Our target is the CRISPR type III-B/RAMP module-associated protein Cmr5, from Bacteroidota.

Target sequence: MVTEEEKEEISKKVSFDFEKLKGFISENEDFVKKDASAGIFSLGVLVHLVFSMQQANLGSTPFEKKLKGLHIASRDVERIYTEAVEKINQYSYQNTYKDLREFIADKLSTHKKEIEKMSNQEISFNFVCGLELGRKFKS

Starting minibinder: SSEIEELKKIIKEKIKEFPDFRLLFENLISGLDTAKKIKDEDKREELFSEIRTQYQVLLKLVKKEQAEEAAQ

Folding the sequences together gives this model.
Amino acid sequence: MVTEEEKEEISKKVSFDFEKLKGFISENEDFVKKDASAGIFSLGVLVHLVFSMQQANLGSTPFEKKLKGLHIASRDVERIYTEAVEKINQYSYQNTYKDLREFIADKLSTHKKEIEKMSNQEISFNFVCGLELGRKFKS
Amino acid sequence: SSEIEELKKIIKEKIKEFPDFRLLFENLISGLDTAKKIKDEDKREELFSEIRTQYQVLLKLVKKEQAEEAAQ
């Protein structure tokens, strides 16, 4: 039986404030200097939210298990985005994360060639940064 | 080589100091382990230089986040 306090705790875990993310990117230009990096960082934030959403709804994070090692390359970026969006839609969170999803899609499509030239270490560092810092952008 | 191992040692101490950022520091250690295995000296040095830059950027961010938390 889920109490009102438990429902509120779950809501906090899956909440997101897009203005906080935009503010962070703006205030940390040496960290997220280019739009390609901002796109990959924001993808990491989206994946963090998927993990939070799965933990809240399933009690486990199967998407996290599929991403073993977190050693991603440029060719993995679009697949990870597509899979994350599918999970969001599966749990009916498509409206909650709409602005974030569209921001990521815009950056990844606009800067596709630049992303293809980025090293695996640059891709992974930006992605893992978003994954670990995603908790900062909750409402 | 010895520069890689020295930086790994430094980063491992940072994990103790900033445990909330463990995943990020572990990503850098993993990158250093990858660099250690690269036979081509120029490519190894390029990756090492990239990771050193990422470390400096990360350390600046972590200190800024800690200072902001203390001010609240």

Every structure and every effect on binding that follows is a computer prediction, not a measurement.

## Round 1: E65L

We begin in the binder's third helix with E65L, which is predicted to strengthen binding. The original glutamate lies against the target's K136 and forms a salt bridge with it. Leucine gives up the charge pairing, but still rests on K136 and also reaches the target's L133.

Why might that trade pay off? An exposed salt bridge competes with water and is often worth little, while a leucine neighbor and the hydrocarbon stem of a lysine offer a greasy surface to cover. That is the likely explanation, and we carry E65L forward.

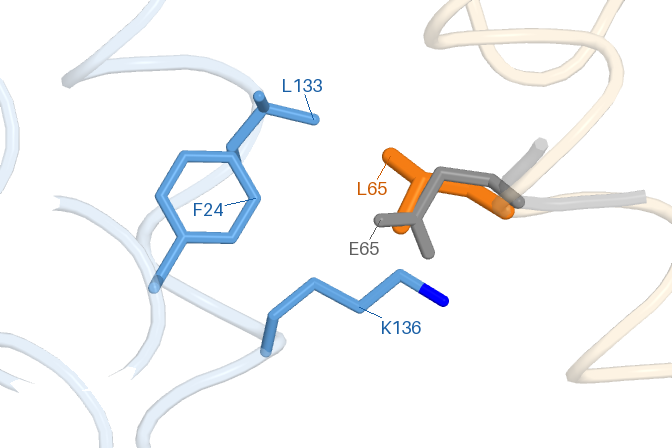
E65L with the target's F24, L133 and K136, showing the old side chain in gray, the new one in orange and target residues in blue. Only one of the repeated predictions is pictured each time, with dashes for its possible hydrogen bonds; the discussion ignores those that don't recur across predictions.

## Round 2: R22K

R22K, in the binder's second helix, leaves predicted affinity essentially unchanged from the best design so far. The arginine has no consistent contact with the target, and the lysine only grazes the target's E132. We have exchanged one long, positive side chain for another, and neither appears to engage that acid firmly. We keep the arginine.

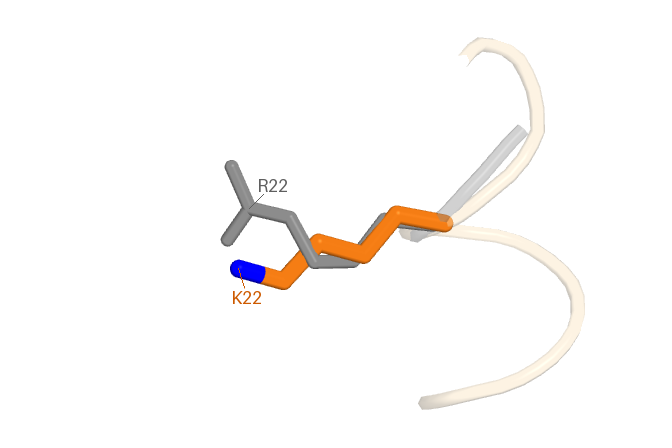
Close-up of R22K, with no target residue near enough to be drawn.

## Round 3: F21N

Next door, in a binder loop, F21N is expected to have no real effect on affinity. The phenylalanine sits against the target's L133, whereas the smaller, polar asparagine just brushes L133 and E132. The binder's L23 also stops leaning on E132. You might expect losing an aromatic contact to hurt, so the result suggests that this one contributes little. F21 stays.

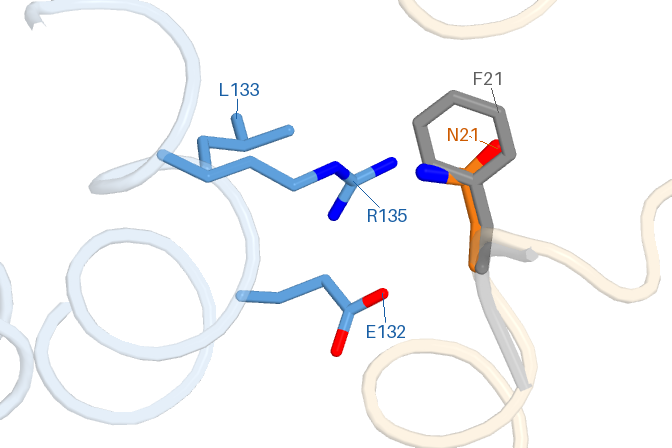
F21N beside the target's E132, L133 and R135.

## Round 4: E50T

Back in the third helix, E50T is predicted neither to stabilize nor to destabilize the complex. The glutamate looks busy: it hydrogen bonds to the target's S119 and to the backbone of E122, and it lies against Q121. But it also brings its negative charge close to that of E122.

Threonine hardly reaches Q121 or E122. Meanwhile, the binder's N27 shifts its packing from the target's V128 to F125, and the binder's Q54 gains a hydrogen bond to the backbone of Q121. Perhaps these gains and the relief from repulsion offset the lost bonds. We stay with glutamate.

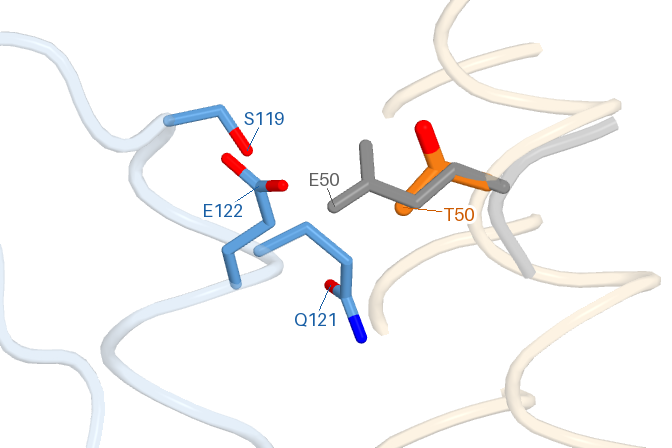
E50T with the target's S119, Q121 and E122.

## Round 5: L24N

With L24N, in the second helix, predicted affinity holds about level. Asparagine is close to leucine in size, and it settles against the same target residues, C129 and E132. The backbone of the binder's L23 gains a hydrogen bond to E132, while the binder's N27 loses one to the target's S124. So this spot seems not to require a hydrophobic side chain, though the amide offers no advantage. We set it aside.

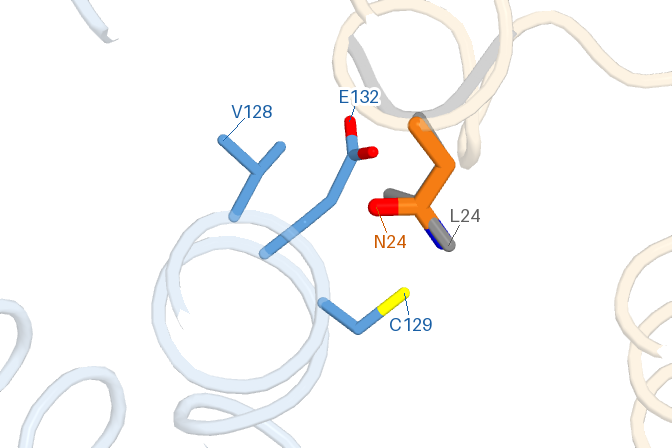
L24N against the target's V128, C129 and E132.

## Round 6: L24S

At the same position, L24S is expected to enhance affinity. Where leucine simply presses on the target's C129 and E132, serine hydrogen bonds to E132 through both its hydroxyl and its backbone. The backbones of the binder's R22 and L23 also gain hydrogen bonds to E132, and the binder's N27 comes to rest on the target's F125.

Polarity alone cannot be the explanation, because asparagine is polar too and gave no benefit. More plausibly, serine is small enough to let the carboxylate nestle against the start of the helix, where backbone NH groups are free to donate hydrogen bonds, and its hydroxyl is placed to join in. E65L/L24S becomes the best design so far.

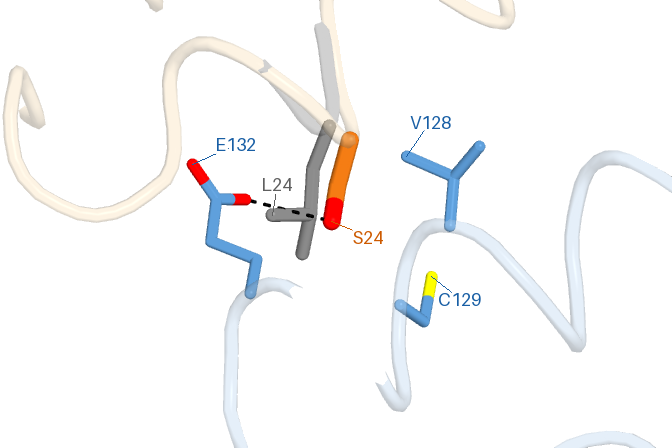
L24S next to the target's V128, C129 and E132.

## Round 7: E50D

Shortening an acid in the third helix, E50D makes no appreciable difference to predicted binding. Aspartate keeps the charge but loses glutamate's contacts with the target's S119, Q121 and E122. Farther along, the binder's L61 parts from the target's N28, and the binder's E69 loses a salt bridge to K136. These losses come at no evident cost, so the contacts alone do not explain the outcome. We do not adopt it.

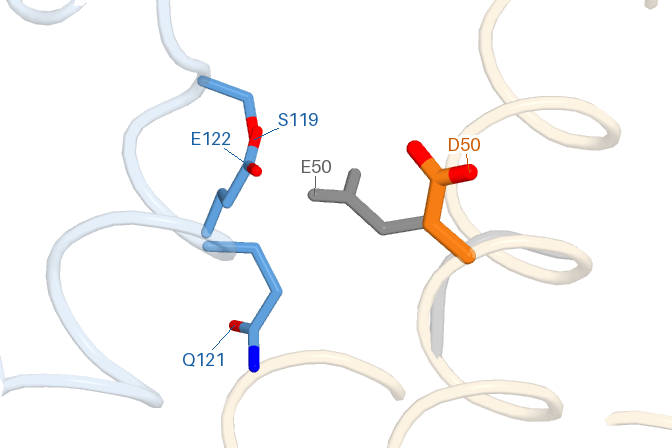
E50D near the target's S119, Q121 and E122.

## Round 8: F21D

F21D puts a charge into the binder's loop, and predicted affinity stays about where it was. The ring's contact with the target's L133 gives way to a salt bridge with R135, but the aspartate also sits near the negatively charged E132. Attraction and repulsion may roughly cancel. Together with the asparagine result, this suggests a tolerant position, and we leave phenylalanine in place.

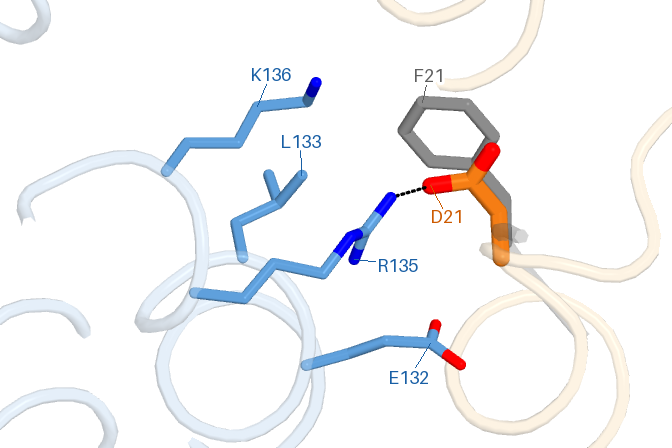
F21D among the target's E132, L133, R135 and K136.

## Round 9: D20Q

One step earlier in that loop, D20Q is predicted to leave binding much as it is. Both aspartate and glutamine hydrogen bond to the target's R135 through the binder's backbone. An acid near an arginine may look like an obvious charge pair, but this contact uses atoms that both residues share, which probably explains the indifference. D20 remains.

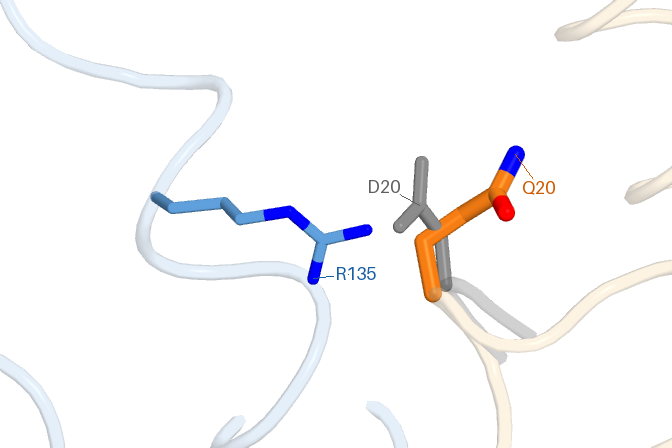
D20Q alongside the target's R135.

## Round 10: R22Q

We come to R22Q, in the second helix, which is expected neither to enhance nor to reduce affinity. In the best design so far, the binder's R22 hydrogen bonds to the target's E132 through its backbone, and glutamine does the same. The binder's L61 loses touch with the target's N28. The positive charge apparently adds little even with an acid nearby, and the mutation is not kept.

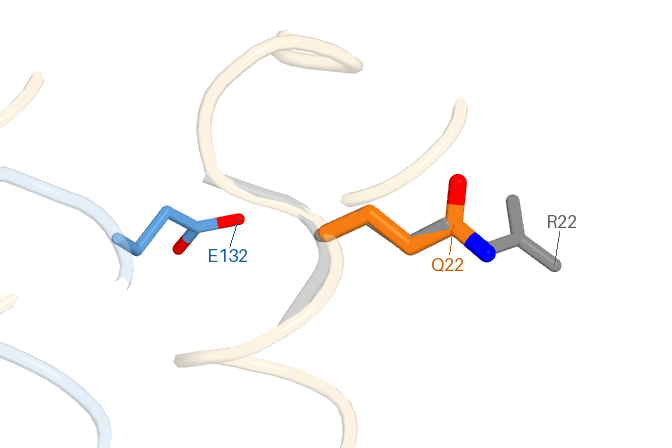
R22Q with the target's E132.

## Round 11: L47F

L47F brings a larger side chain to the third helix, with no meaningful change in the predicted stability of the complex. Phenylalanine leans on the target's Q121, just as leucine does. Elsewhere, the binder's E50 loses its packing on Q121 and its bond to the E122 backbone, and the binder's L61 comes off the target's N28. The extra bulk finds no new partner, which may be why it earns nothing. We retain leucine.

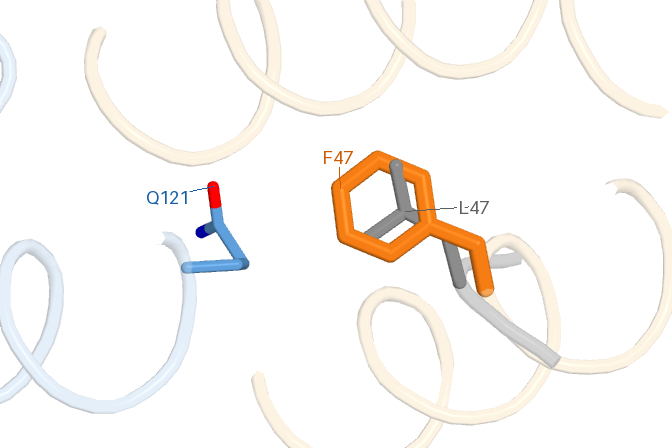
L47F against the target's Q121.

## Round 12: E50N

For E50N, predicted affinity is comparable to that of the best design so far. Asparagine removes the negative charge beside the target's E122, but holds on to none of glutamate's partners: S119, Q121 or E122. The binder's L61, L65 and E69 also lose contacts with the target's N28, F24 and K136, respectively. Since aspartate fares the same with its charge intact, the simpler reading is that this position contributes little overall. The design is unchanged.

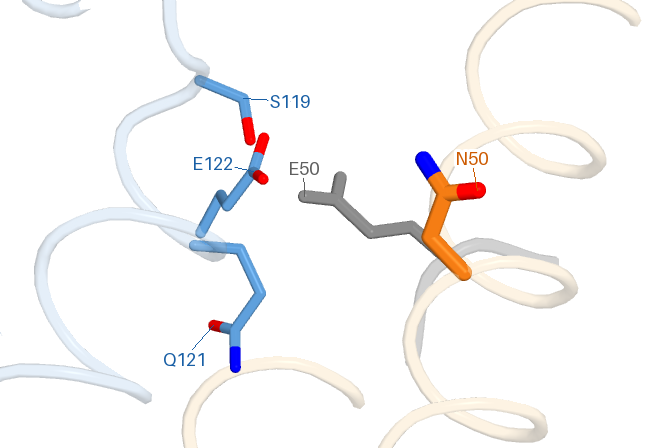
E50N near the target's S119, Q121 and E122.

## Round 13: L23I

Near the start of the second helix, L23I is predicted neither to strengthen nor to weaken binding. The binder's leucine touches the target's L70 and E132, and its backbone hydrogen bonds to E132. Isoleucine, branched closer to the backbone, keeps both interactions with E132 but loses L70. That hydrophobic contact therefore looks dispensable. With nothing gained, we keep L23.

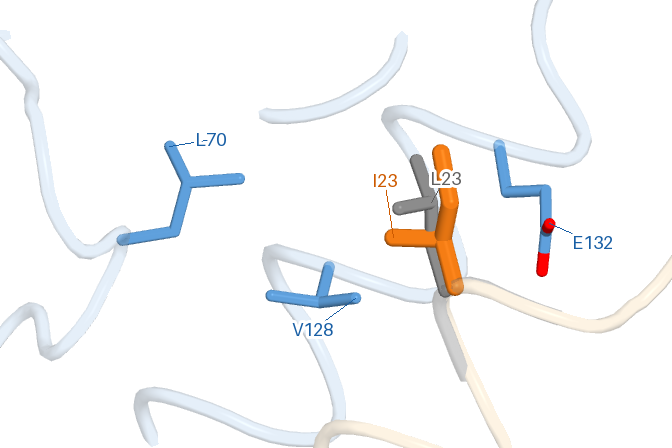
L23I with the target's L70, V128 and E132.

## Round 14: E69L

E69L, toward the end of the third helix, has no notable effect on predicted affinity. The glutamate forms a salt bridge with the target's K136, and the leucine finds no lasting contact at all. Compare this with the same substitution at binder position 65. There, leucine has a nonpolar surface to lie on, while here it apparently has none, and the lost bridge seems to be worth little. E69 stays.

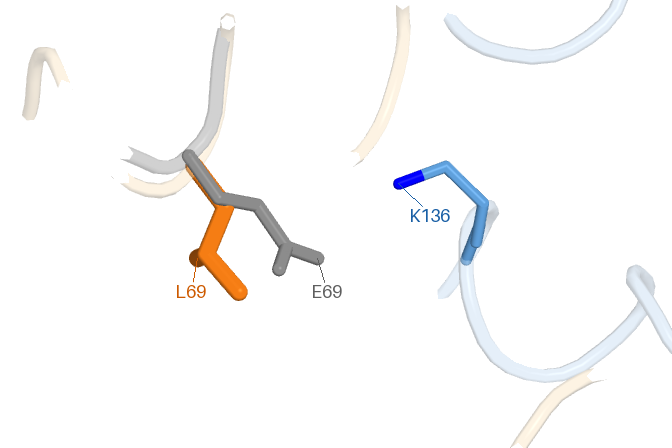
E69L near the target's K136.

## Round 15: E50K

Now we reverse a charge with E50K, and the complex is predicted to be about as stable as before. Lysine replaces the like-charge encounter with the target's E122 with a salt bridge. It also gives up glutamate's hydrogen bonds and its packing on Q121, and the binder's L61 loses the target's N28. Acidic, neutral and basic residues have now fared alike here, so charge matching seems to offer little leverage. We pass over the lysine.

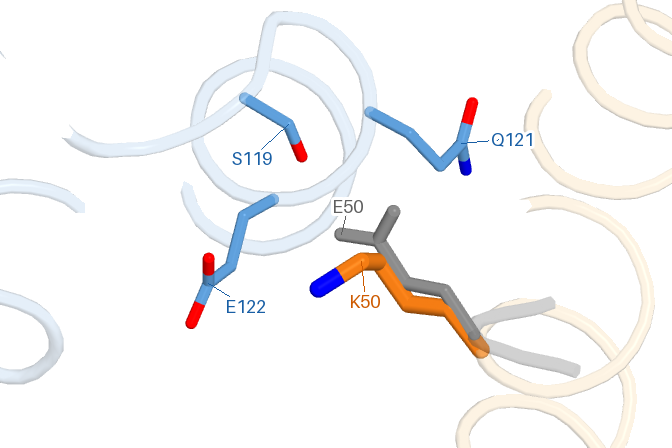
E50K with the target's S119, Q121 and E122.

## Round 16: Q54S

About one helical turn farther on, Q54S is expected to leave affinity largely intact. The binder's glutamine hydrogen bonds to the target's Q121 and rests against F125. Serine keeps the F125 contact but loses the bond, presumably because it is too short. The binder's L61 and E69 also let go of the target's N28 and K136. The bond to Q121 appears nonessential, but removing it brings no benefit, so we keep glutamine.

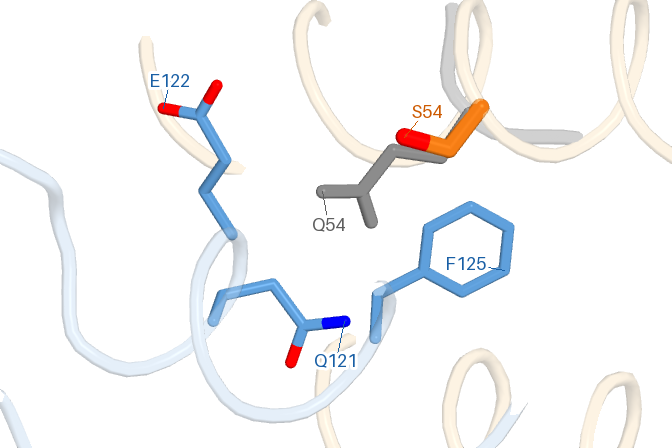
Q54S beside the target's Q121, E122 and F125.

## Round 17: L28V

Trimming the binder's second helix with L28V barely moves predicted affinity. Leucine and valine both sit against the target's F125, and the only contact lost is between the binder's E50 and the target's Q121. Either nonpolar side chain seems adequate for this aromatic ring, although that tells us nothing about a polar one. We continue with leucine.

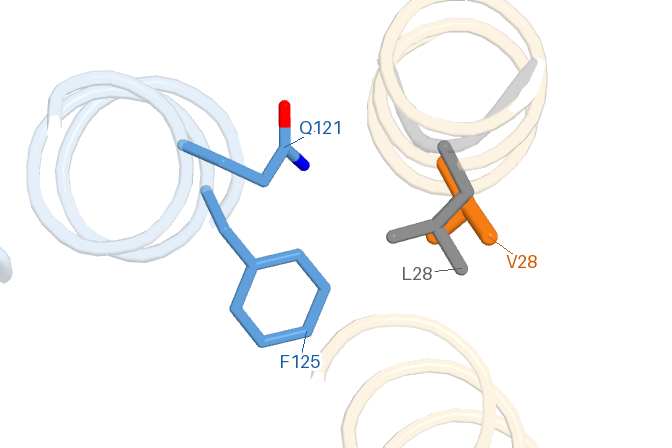
L28V next to the target's Q121 and F125.

## Round 18: L65M

L65M, in the third helix, is predicted to bind about as well as the best design so far. In that design, the binder's leucine lies against the target's F24 and K136. The more flexible methionine touches both and reaches L133 as well, while the binder's L61 loses the target's N28. This fits the idea that the site rewards nonpolar character more than one exact shape. L65 stays.

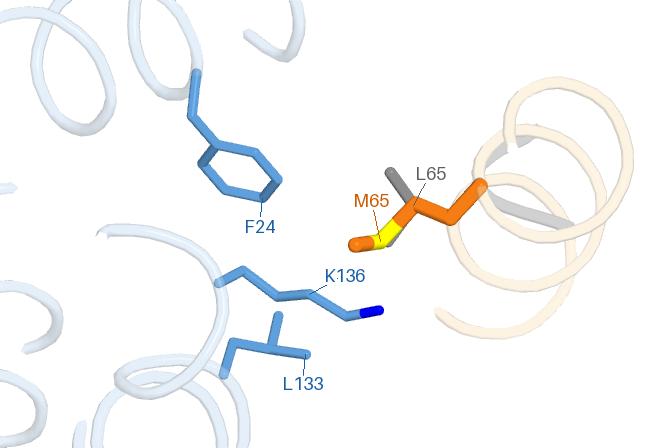
L65M with the target's F24, L133 and K136.

## Round 19: R22A

R22A cuts this second-helix side chain down to a methyl group, and predicted affinity is practically the same. Alanine preserves arginine's backbone hydrogen bond to the target's E132, although the binder's E69 loses its salt bridge with K136. As with glutamine, the side chain changes and the bond survives, which suggests that the backbone does the work here. We keep R22.

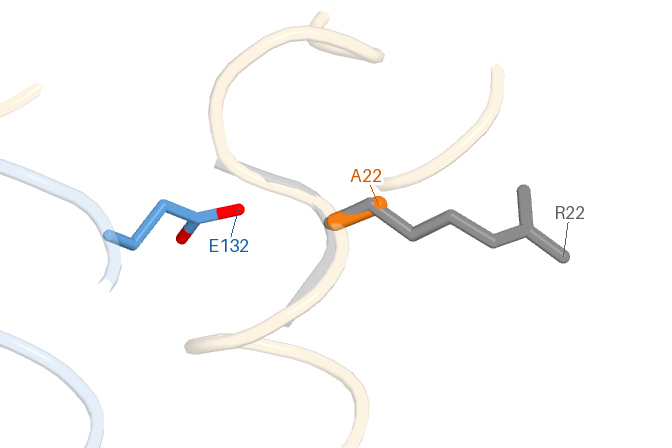
R22A alongside the target's E132.

## What this target wants

The best design overall is E65L/L24S. It is predicted to bind far more strongly than the starting design, and its interface is modelled with confidence.

Final sequence: SSEIEELKKIIKEKIKEFPDFRLSFENLISGLDTAKKIKDEDKREELFSEIRTQYQVLLKLVKKLQAEEAAQ

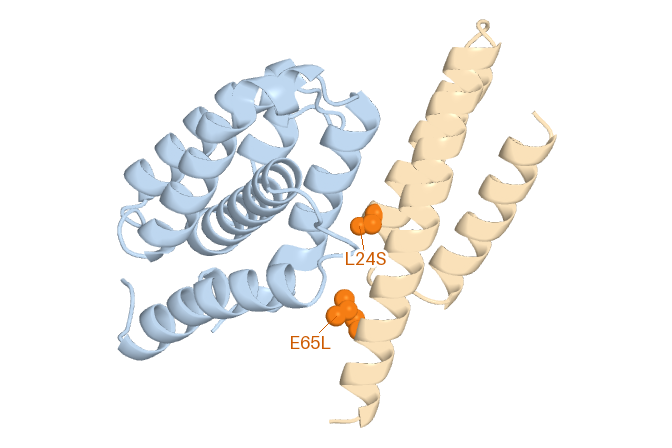
The final complex, with the target in pale blue, the binder in pale orange and the side chains that differ from the start as orange spheres.

So what do the predictions favor? First, they favor hydrogen bond donors around the target's E132, supplied by the backbone of binder positions 22 to 24 and by a small hydroxyl side chain, serine, at 24. Second, they favor a hydrophobic residue at binder position 65, leucine or methionine, facing the target's F24, L133 and the stem of K136.

Between these sites, the binder's N27, L28, Q54 and L58 gather around the target's F125, and L47 and I51 rest on Q121. The binder's V57 and L61 cover the target's F31, while K60 and K64 make polar contacts with the target's E27, N28 and D30. Of these binder positions, only 28, 47 and 54 were varied, and each accepts the one alternative tried. The modelled contacts suggest keeping the nonpolar residues nonpolar, but their individual importance is untested.

As for what to avoid, no mutation here is predicted to weaken binding appreciably, so the cautions concern missed gains. The predictions argue against glutamate at binder position 65, despite its salt bridge, and against the bulkier leucine or asparagine at 24. They give no reason to chase new salt bridges at 21 or 50, to add bulk at 47, or to place a leucine at 69, where it has nothing to cover.